User: A glutamate sits on a short loop between two cysteines in the DUF1922 domain-containing protein from a Candidatus Bathyarchaeota archaeon. What does a nanobody need to bind there?

Target: MSKRQFKIYKCPECGRLSLTSSSKSAKCPYCSTVVHLTPSRILARFQNAREASEYLKRLKSRKSEFKML

Starting nanobody: QVQLQESGGGLVQAGGSLRLSCAASGNSVSLYVVGWYRQAPGKERELVASIYRKGNTNYADSVKGRFTISRDNAKNTVYLQMNSLKPEDTAVYYCAARNPGADYYGDDSERDYQYWGQGTQVTVSS

Backbone model:
Amino acid sequence: MSKRQFKIYKCPECGRLSLTSSSKSAKCPYCSTVVHLTPSRILARFQNAREASEYLKRLKSRKSEFKML
Amino acid sequence: QVQLQESGGGLVQAGGSLRLSCAASGNSVSLYVVGWYRQAPGKERELVASIYRKGNTNYADSVKGRFTISRDNAKNTVYLQMNSLKPEDTAVYYCAARNPGADYYGDDSERDYQYWGQGTQVTVSS
């Protein structure tokens, strides 16, 4: 059974962060835009969903990490 | 192609409020991701706020809760409402726009922004 890769990506239309296991494109759960998953849109990759979800929660709760520095 | 012109800057006392305007011409402002950037003397330019095509907004931590970015499509203008101003908000404020797909550096990097206004000075006195 092949391992899935979980990605945190940024939607170019709405700018929100989301989690996907898709390889090429994902539907943004906030604005329904079909996002082509280019390297600049992928912030991080994980081997399991729990790591990805925990990381995403931290990014959303840590206000400075995503927008600046 | 779009042209941007900022207005509304000036001198204001700490604790005061100011509203900046970014008037767009040549194209609809609703087609772009629009950002406000600021640069204090001797400092690097930094993102203050951005509004995405679908209306979602992002803010720098230093201004969150005090500044509000908004868009009025009928007036083809993006605003930055600045409340509870502090001396450290003193800077030249720039309006910038990019196509949503022009996210080559990502993370609202100023390098992805193709169109820039001339800047408007905001000075907050203590």
């Amino acid at each position: 059974m092949s391992k899935r890769q979980f990605k945190i990506y940024k939607c170019p239309e709405c700018g929100r962060l989301s989690l996907t296991s898709s390889s090429k494109s994902a539907k943004c759960p906030y604005c329904s835009t079909v996002v082509h998953l280019t390297p600049s849109r992928i912030l991080a990759r994980f081997q399991n969903a729990r790591e990805a979800s925990e990381y995403l929660k931290r990014l959303k709760s840590r206000k400075s990490e995503f927008k600046m520095l | 192609q779009v042209q941007l012109q900022e207005s509304g800057g000036g001198l204001v006392q700490a604790g005061g409020s100011l509203r900046l305007s970014c008037a767009a011409s040549g194209n609809s402002v609703s087609l772009y991701v629009v950002g406000w950037y600021r640069q204090a003397p001797g400092k690097e330019r930094e993102l203050v706020a951005s509004i995405y095509r679908k209306g979602n907004t992002n803010y720098a931590d230093s201004v969150k809760g005090r500044f509000t970015i908004s868009r009025d499509n009928a007036k083809n203008t993006v605003y930055l409402q600045m409340n509870s101003l502090k001396p450290e908000d003193t800077a030249v404020y720039y309006c910038a726009a990019r196509n949503p797909g022009a996210d080559y550096y990502g993370d609202d990097s100023e390098r992805d922004y193709q169109y820039w206004g001339q800047g408007t000075q905001v000075t907050v006195s203590s």

Advisor: That is target E13, numbering each chain sequentially rather than by an antibody scheme. The nanobody's CDR2 lies along this loop, while CDR3 reaches target S40 and R41. All structures and outcomes here are computed, not measured.

User: Binder Y105, in CDR3, only grazes target S40. How would Y105D change the interaction?

Advisor: It is predicted to weaken it, so the starting sequence remains the working design. No reliable pose emerges, which that faint contact does little to explain.

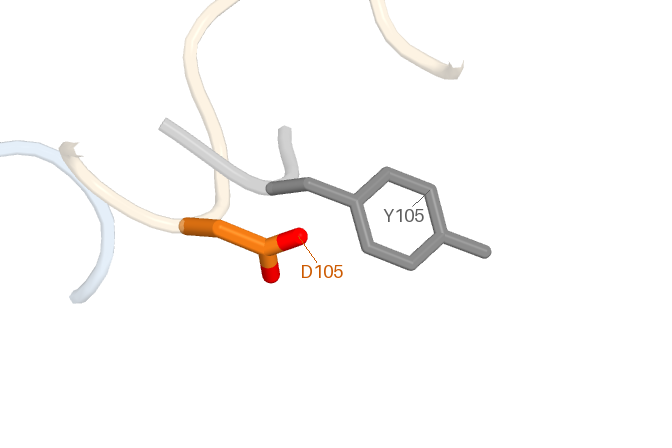
Y105D is laid onto the earlier pose, with the old side chain gray and the new orange; target residues, blue elsewhere, are too distant to draw. Throughout, dashed lines are the polar contacts of just the one model drawn; the text counts only contacts that most of the models share.

User: Binder G101, in CDR3, brushes target R41. Does the G101D variant improve binding?

Advisor: Yes, a predicted improvement, and it is kept. D101 still only brushes R41, but binder N58 gains a hydrogen bond to target K63, and binder D107 a salt bridge to target K10. The benefit may be indirect, through a less flexible loop.

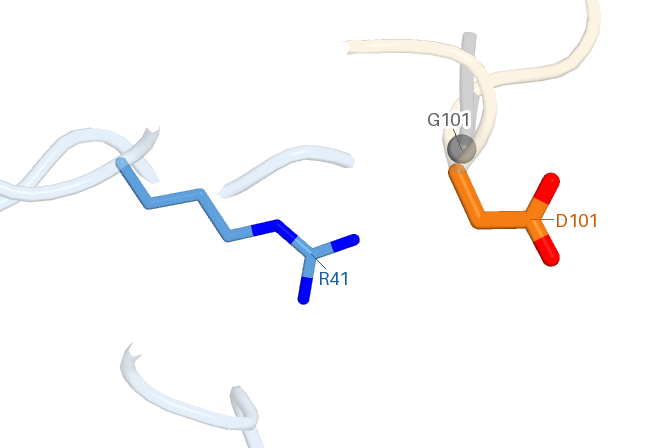
G101D is shown with target R41.

User: In CDR3, P100 rests on target P12 and E13, while D103 salt-bridges target R41 and makes a backbone hydrogen bond to target S40. In what direction, if any, would P100T with D103E move binding?

Advisor: Sharply downward, by prediction, so both are dropped. The variant has no dependable pose. Losing proline's rigidity or lengthening the acid could each be responsible.

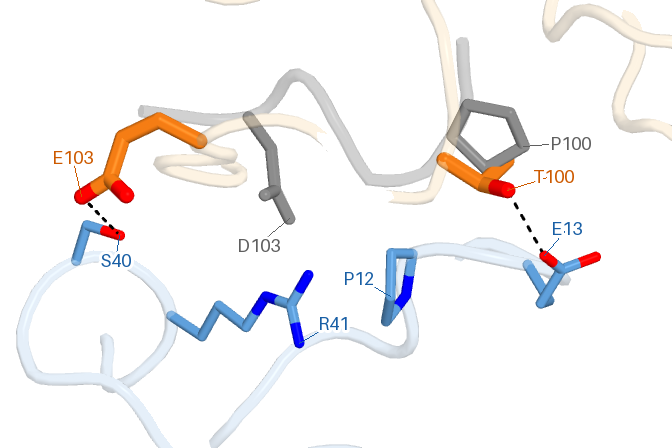
P100T and D103E are shown with target P12, E13, S40 and R41.

User: Also in CDR3, Y104 skims target S40 and D107 pairs with target K10. Is Y104K with D107G an improvement or a regression?

Advisor: A predicted improvement, and both join the working design. K104 still skims S40, and G107 has no steady contact. Binder D108 takes over the K10 salt bridge, binder G106 hydrogen-bonds K10 through its backbone, and binder N56 hydrogen-bonds target R16. The loop may rearrange favorably, but neither mutation can be credited alone.

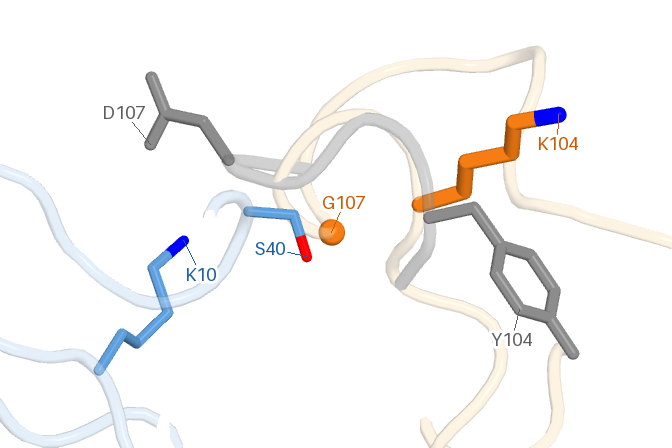
Y104K and D107G are shown with target K10 and S40.

User: Binder R53, in CDR2, salt-bridges target E13, and binder D101 lightly touches target R41. How would R53A with D101Y change the interaction?

Advisor: It is expected to weaken it greatly, and neither is kept. No trustworthy pose results. Removing E13's charge partner is a plausible cause, though this pair cannot separate the two effects.

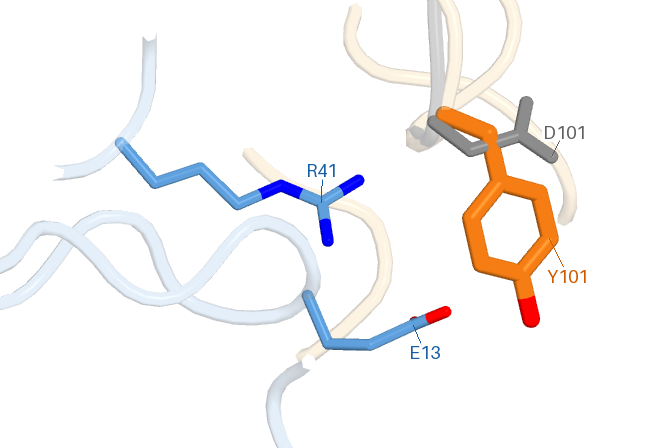
D101Y is laid onto the earlier pose beside target E13 and R41.

User: Binder Y52, in CDR2, lies against target P12, E13, C14 and G15. Does Y52R improve binding?

Advisor: No, a large predicted regression, so Y52 stays. The complex has no convincing arrangement. A flexible, charged chain probably cannot replace a flat ring against this loop.

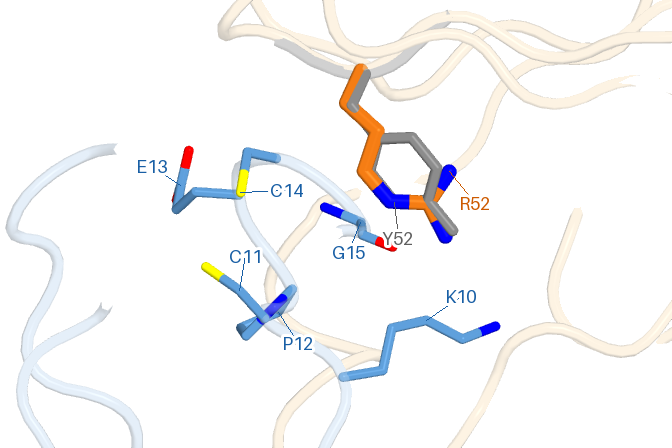
Y52R is laid onto the earlier pose beside target K10 through G15.

User: Which way, if any, would Y52V move binding at that same loop contact?

Advisor: Steeply downward in the prediction, and it is discarded. Again no pose is reliable. Valine is hydrophobic but likely too short to cover the surface tyrosine does.

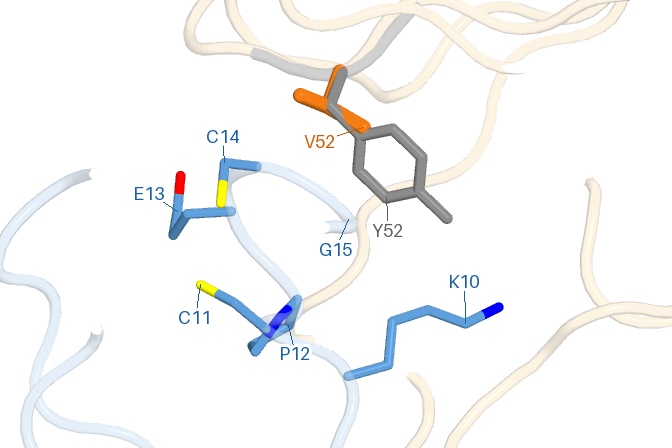
Y52V is laid onto the earlier pose beside target K10 through G15.

User: With binder Y52 on that loop and binder D103 holding target S40 and R41, is Y52H with D103Y an improvement or a regression?

Advisor: A large computed regression, so neither carries forward. The nanobody's placement is uncertain. The smaller ring, the lost negative charge or both may be responsible.

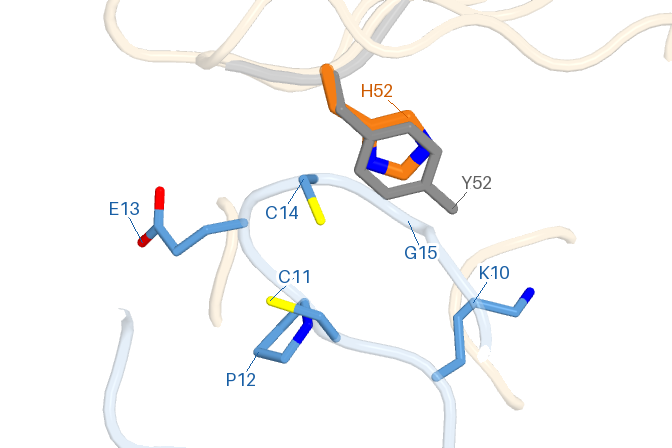
Y52H is laid onto the earlier pose beside target K10 through G15.

User: Binder N58, in CDR2, hydrogen-bonds target K63. How would N58F change the interaction?

Advisor: It is predicted to strengthen it, and F58 enters the working design. The ring nestles against target C14, G15, E65 and F66, and binder P100 gains contact with target P12. Burying a ring between two target loops seems to outweigh the hydrogen bonds binder N56 loses to target C14 and R16.

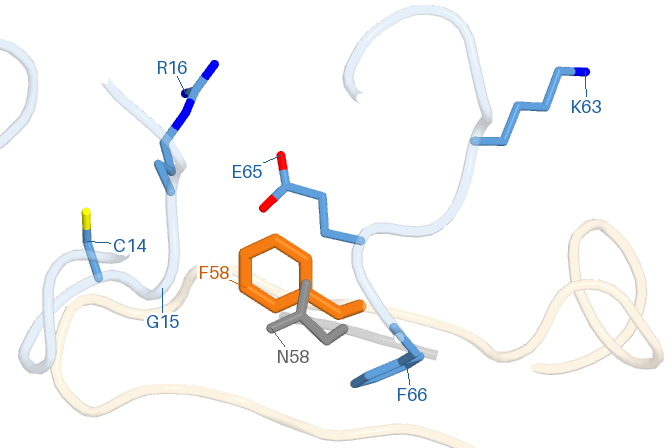
N58F is shown with target C14, G15, R16, K63, E65 and F66.

User: With F58 in place, binder Y52 still covers target P12 through G15. Does Y52R improve binding in this setting?

Advisor: No, again a large predicted regression, and tyrosine stays. No credible pose appears, suggesting that the added ring cannot make up for the one at position 52.

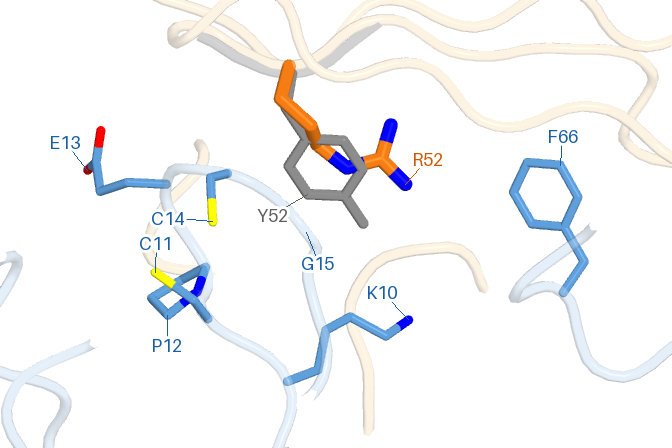
Y52R is laid onto the earlier pose beside target K10 through G15 and F66.

User: Binder F58 touches target C14, G15, E65 and F66. In what direction, if any, would F58I move binding?

Advisor: Downward, as modelled, so F58 remains. Isoleucine meets target F66 and L69 but leaves C14, G15 and E65. Although binder R53 and N56 gain backbone contacts on the cysteine loop, spanning both target loops appears to matter more.

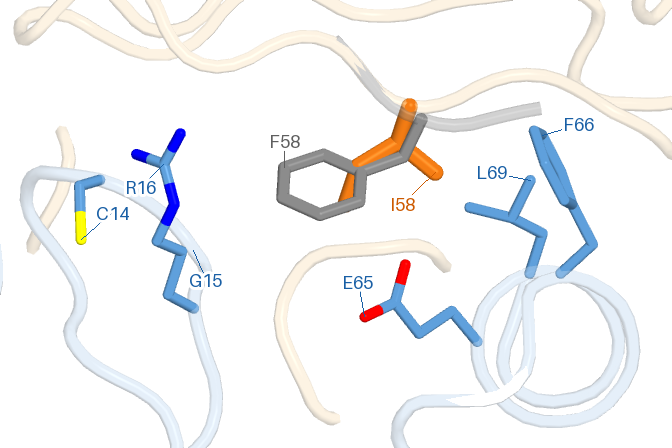
F58I is shown with target C14, G15, E65, F66 and L69.

User: Binder D103 bonds to target S40 and salt-bridges target R41. Is D103Y alone an improvement or a regression?

Advisor: A large predicted regression, and it is dropped. Tyrosine leans on target K10 and R41 and hydrogen-bonds the K10 backbone. Binder F58 gains target R16, while binder K64 loses its bond to target K63. The new contacts probably cannot repay the missing salt bridge and S40 bond.

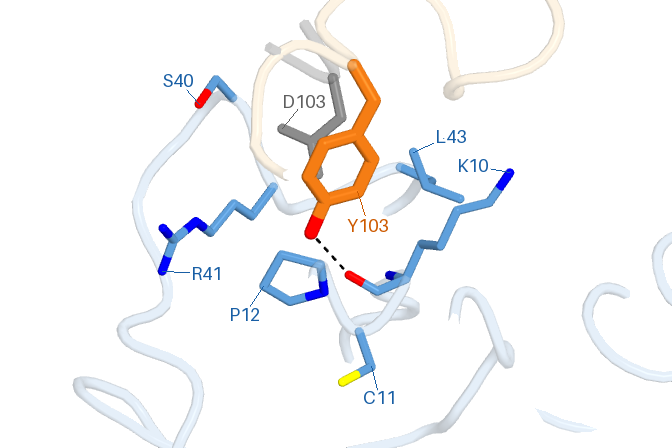
D103Y is shown near target K10, S40 and R41, with the old binder laid onto the new pose.

User: Binder K54, in CDR2, lies against target E13, C14 and C31, bonding backbone to backbone with E13. How would K54N change the interaction?

Advisor: It is predicted to weaken it severely, so K54 stays. No pose can be trusted. Asparagine has the same backbone, so the loss may lie in lysine's long side chain or its charge.

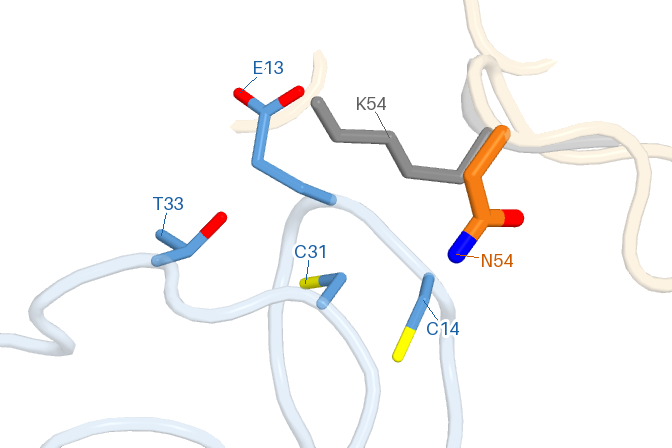
K54N is laid onto the earlier pose beside target E13, C14, C31 and T33.

User: Binder D108, in CDR3, salt-bridges target K10 and touches target F66. Does D108E improve binding?

Advisor: No, predicted binding is neither better nor worse, and D108 is retained. Glutamate makes the same contacts, so this spot apparently tolerates either length of acid.

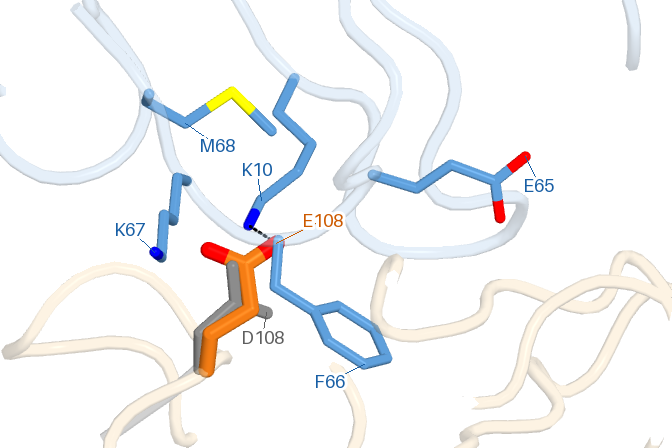
D108E is shown with target K10 and E65 through M68.

User: Binder D101 still only grazes target R41. Which way, if any, would D101Y alone move binding?

Advisor: Upward, by prediction, and it joins the working design. Y101 covers target P12 and E13 in place of binder P100, hydrogen-bonds E13, and bonds to R41 through its backbone. Binder R53 and Y59 gain backbone bonds with target E13 and E65, respectively. Tyrosine seems to reach a surface aspartate cannot. This also points to R53A as the liability in the earlier pair, though the background differs.

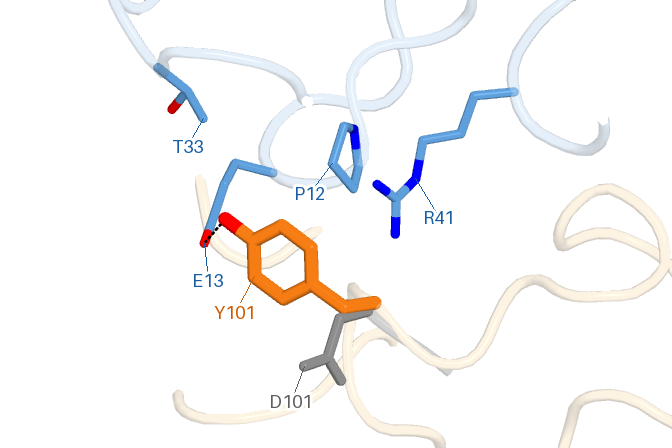
D101Y is shown with target P12, E13, T33 and R41.

User: Binder R53 holds target E13 by backbone and side chain, and binder F58 spans the two target loops. Is R53E with F58Y an improvement or a regression?

Advisor: A large computed regression, and both are set aside. No clear pose forms. An acid facing E13 would likely be repelled, but the added hydroxyl might also fit poorly.

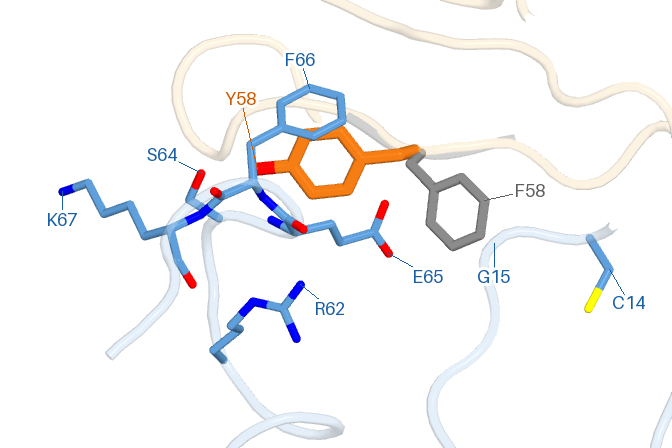
F58Y is laid onto the earlier pose near target C14, G15, E65 and F66.

User: Binder G107 makes only glancing contact with target K10. How would G107N change the interaction?

Advisor: It is expected to weaken it, so glycine stays. Asparagine merely brushes target K10 and S40, while binder L47 and S50 lose target F66, and binder Y59 loses its backbone pairing with target E65. Glycine may permit a loop shape that seats the nanobody better.

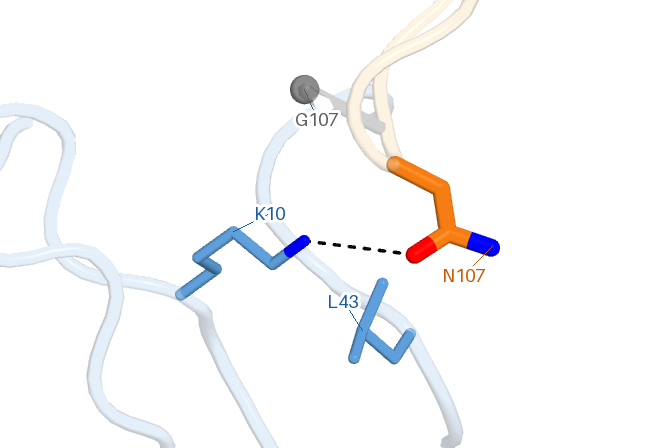
G107N is shown with target K10 and L43.

User: Binder N56, in CDR2, rests on target C14, and binder D103 engages target S40 and R41. Does N56D with D103Y improve binding?

Advisor: No, a predicted regression, and neither is kept. D56 keeps C14 and adds a salt bridge to target R16, while Y103 holds S40 and R41 without one. Binder P100 regains target P12, but binder S50, F58 and Y59 each lose contacts. The drop is milder than for D103Y alone, yet the changed background prevents crediting N56D.

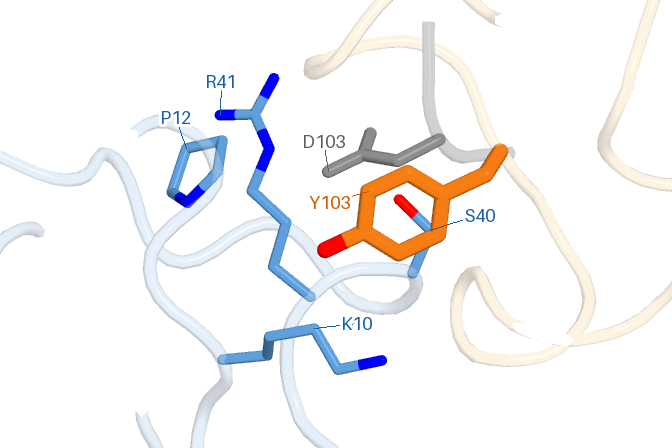
D103Y is shown with target K10, P12, S40 and R41.

User: Binder R53 meets target E13 through packing, a backbone bond and a salt bridge. In what direction, if any, would R53L move binding?

Advisor: Far downward in the prediction, so R53 remains. Leucine scarcely reaches E13, binder K54 loses its backbone bond there, and binder L47 and S50 leave target F66. The charge pair probably helps position the wider interface.

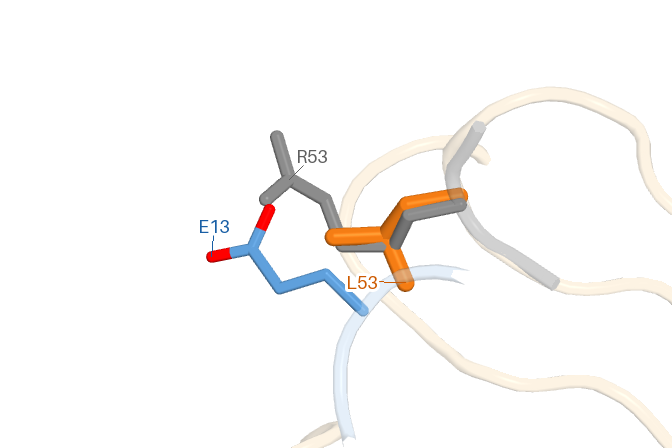
R53L is shown with target E13.

User: Which design is best overall?

Advisor: The working design carrying N58F, G101Y (by way of aspartate), Y104K and D107G. It is predicted to bind far better than the start, with a confidently modelled interface.

Its sequence: QVQLQESGGGLVQAGGSLRLSCAASGNSVSLYVVGWYRQAPGKERELVASIYRKGNTFYADSVKGRFTISRDNAKNTVYLQMNSLKPEDTAVYYCAARNPYADKYGGDSERDYQYWGQGTQVTVSS

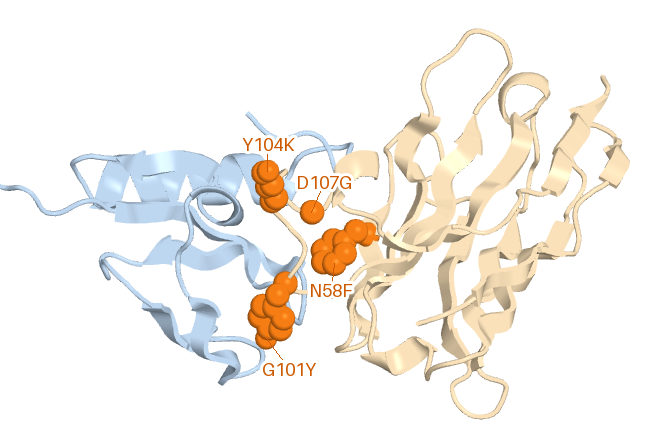
The final complex shows the target in pale blue and the binder in pale orange, with side chains that differ from the start as orange spheres.

User: What does this target want from a binder?

Advisor: The predictions favor surrounding the target's E13 loop with aromatic rings and a matching charge. On the binder, that means Y52 along the loop, Y101 over target P12 and E13, R53 paired with E13, and the long K54 reaching target C31. Binder F58 links that loop to target E65 and F66, where framework residues L47, A60 and K64 add support.

They also favor acids facing the target's basic residues: aspartate at binder 103 for target R41, and either aspartate or glutamate at binder 108 for target K10, with a flexible glycine at 107 beside it.

On the binder, they argue against trading the rings at 52 or 58 for nonaromatic side chains, removing the charges at 53, 54 or 103, or placing aspartate at 105, even though Y105 hardly meets the target in the starting design.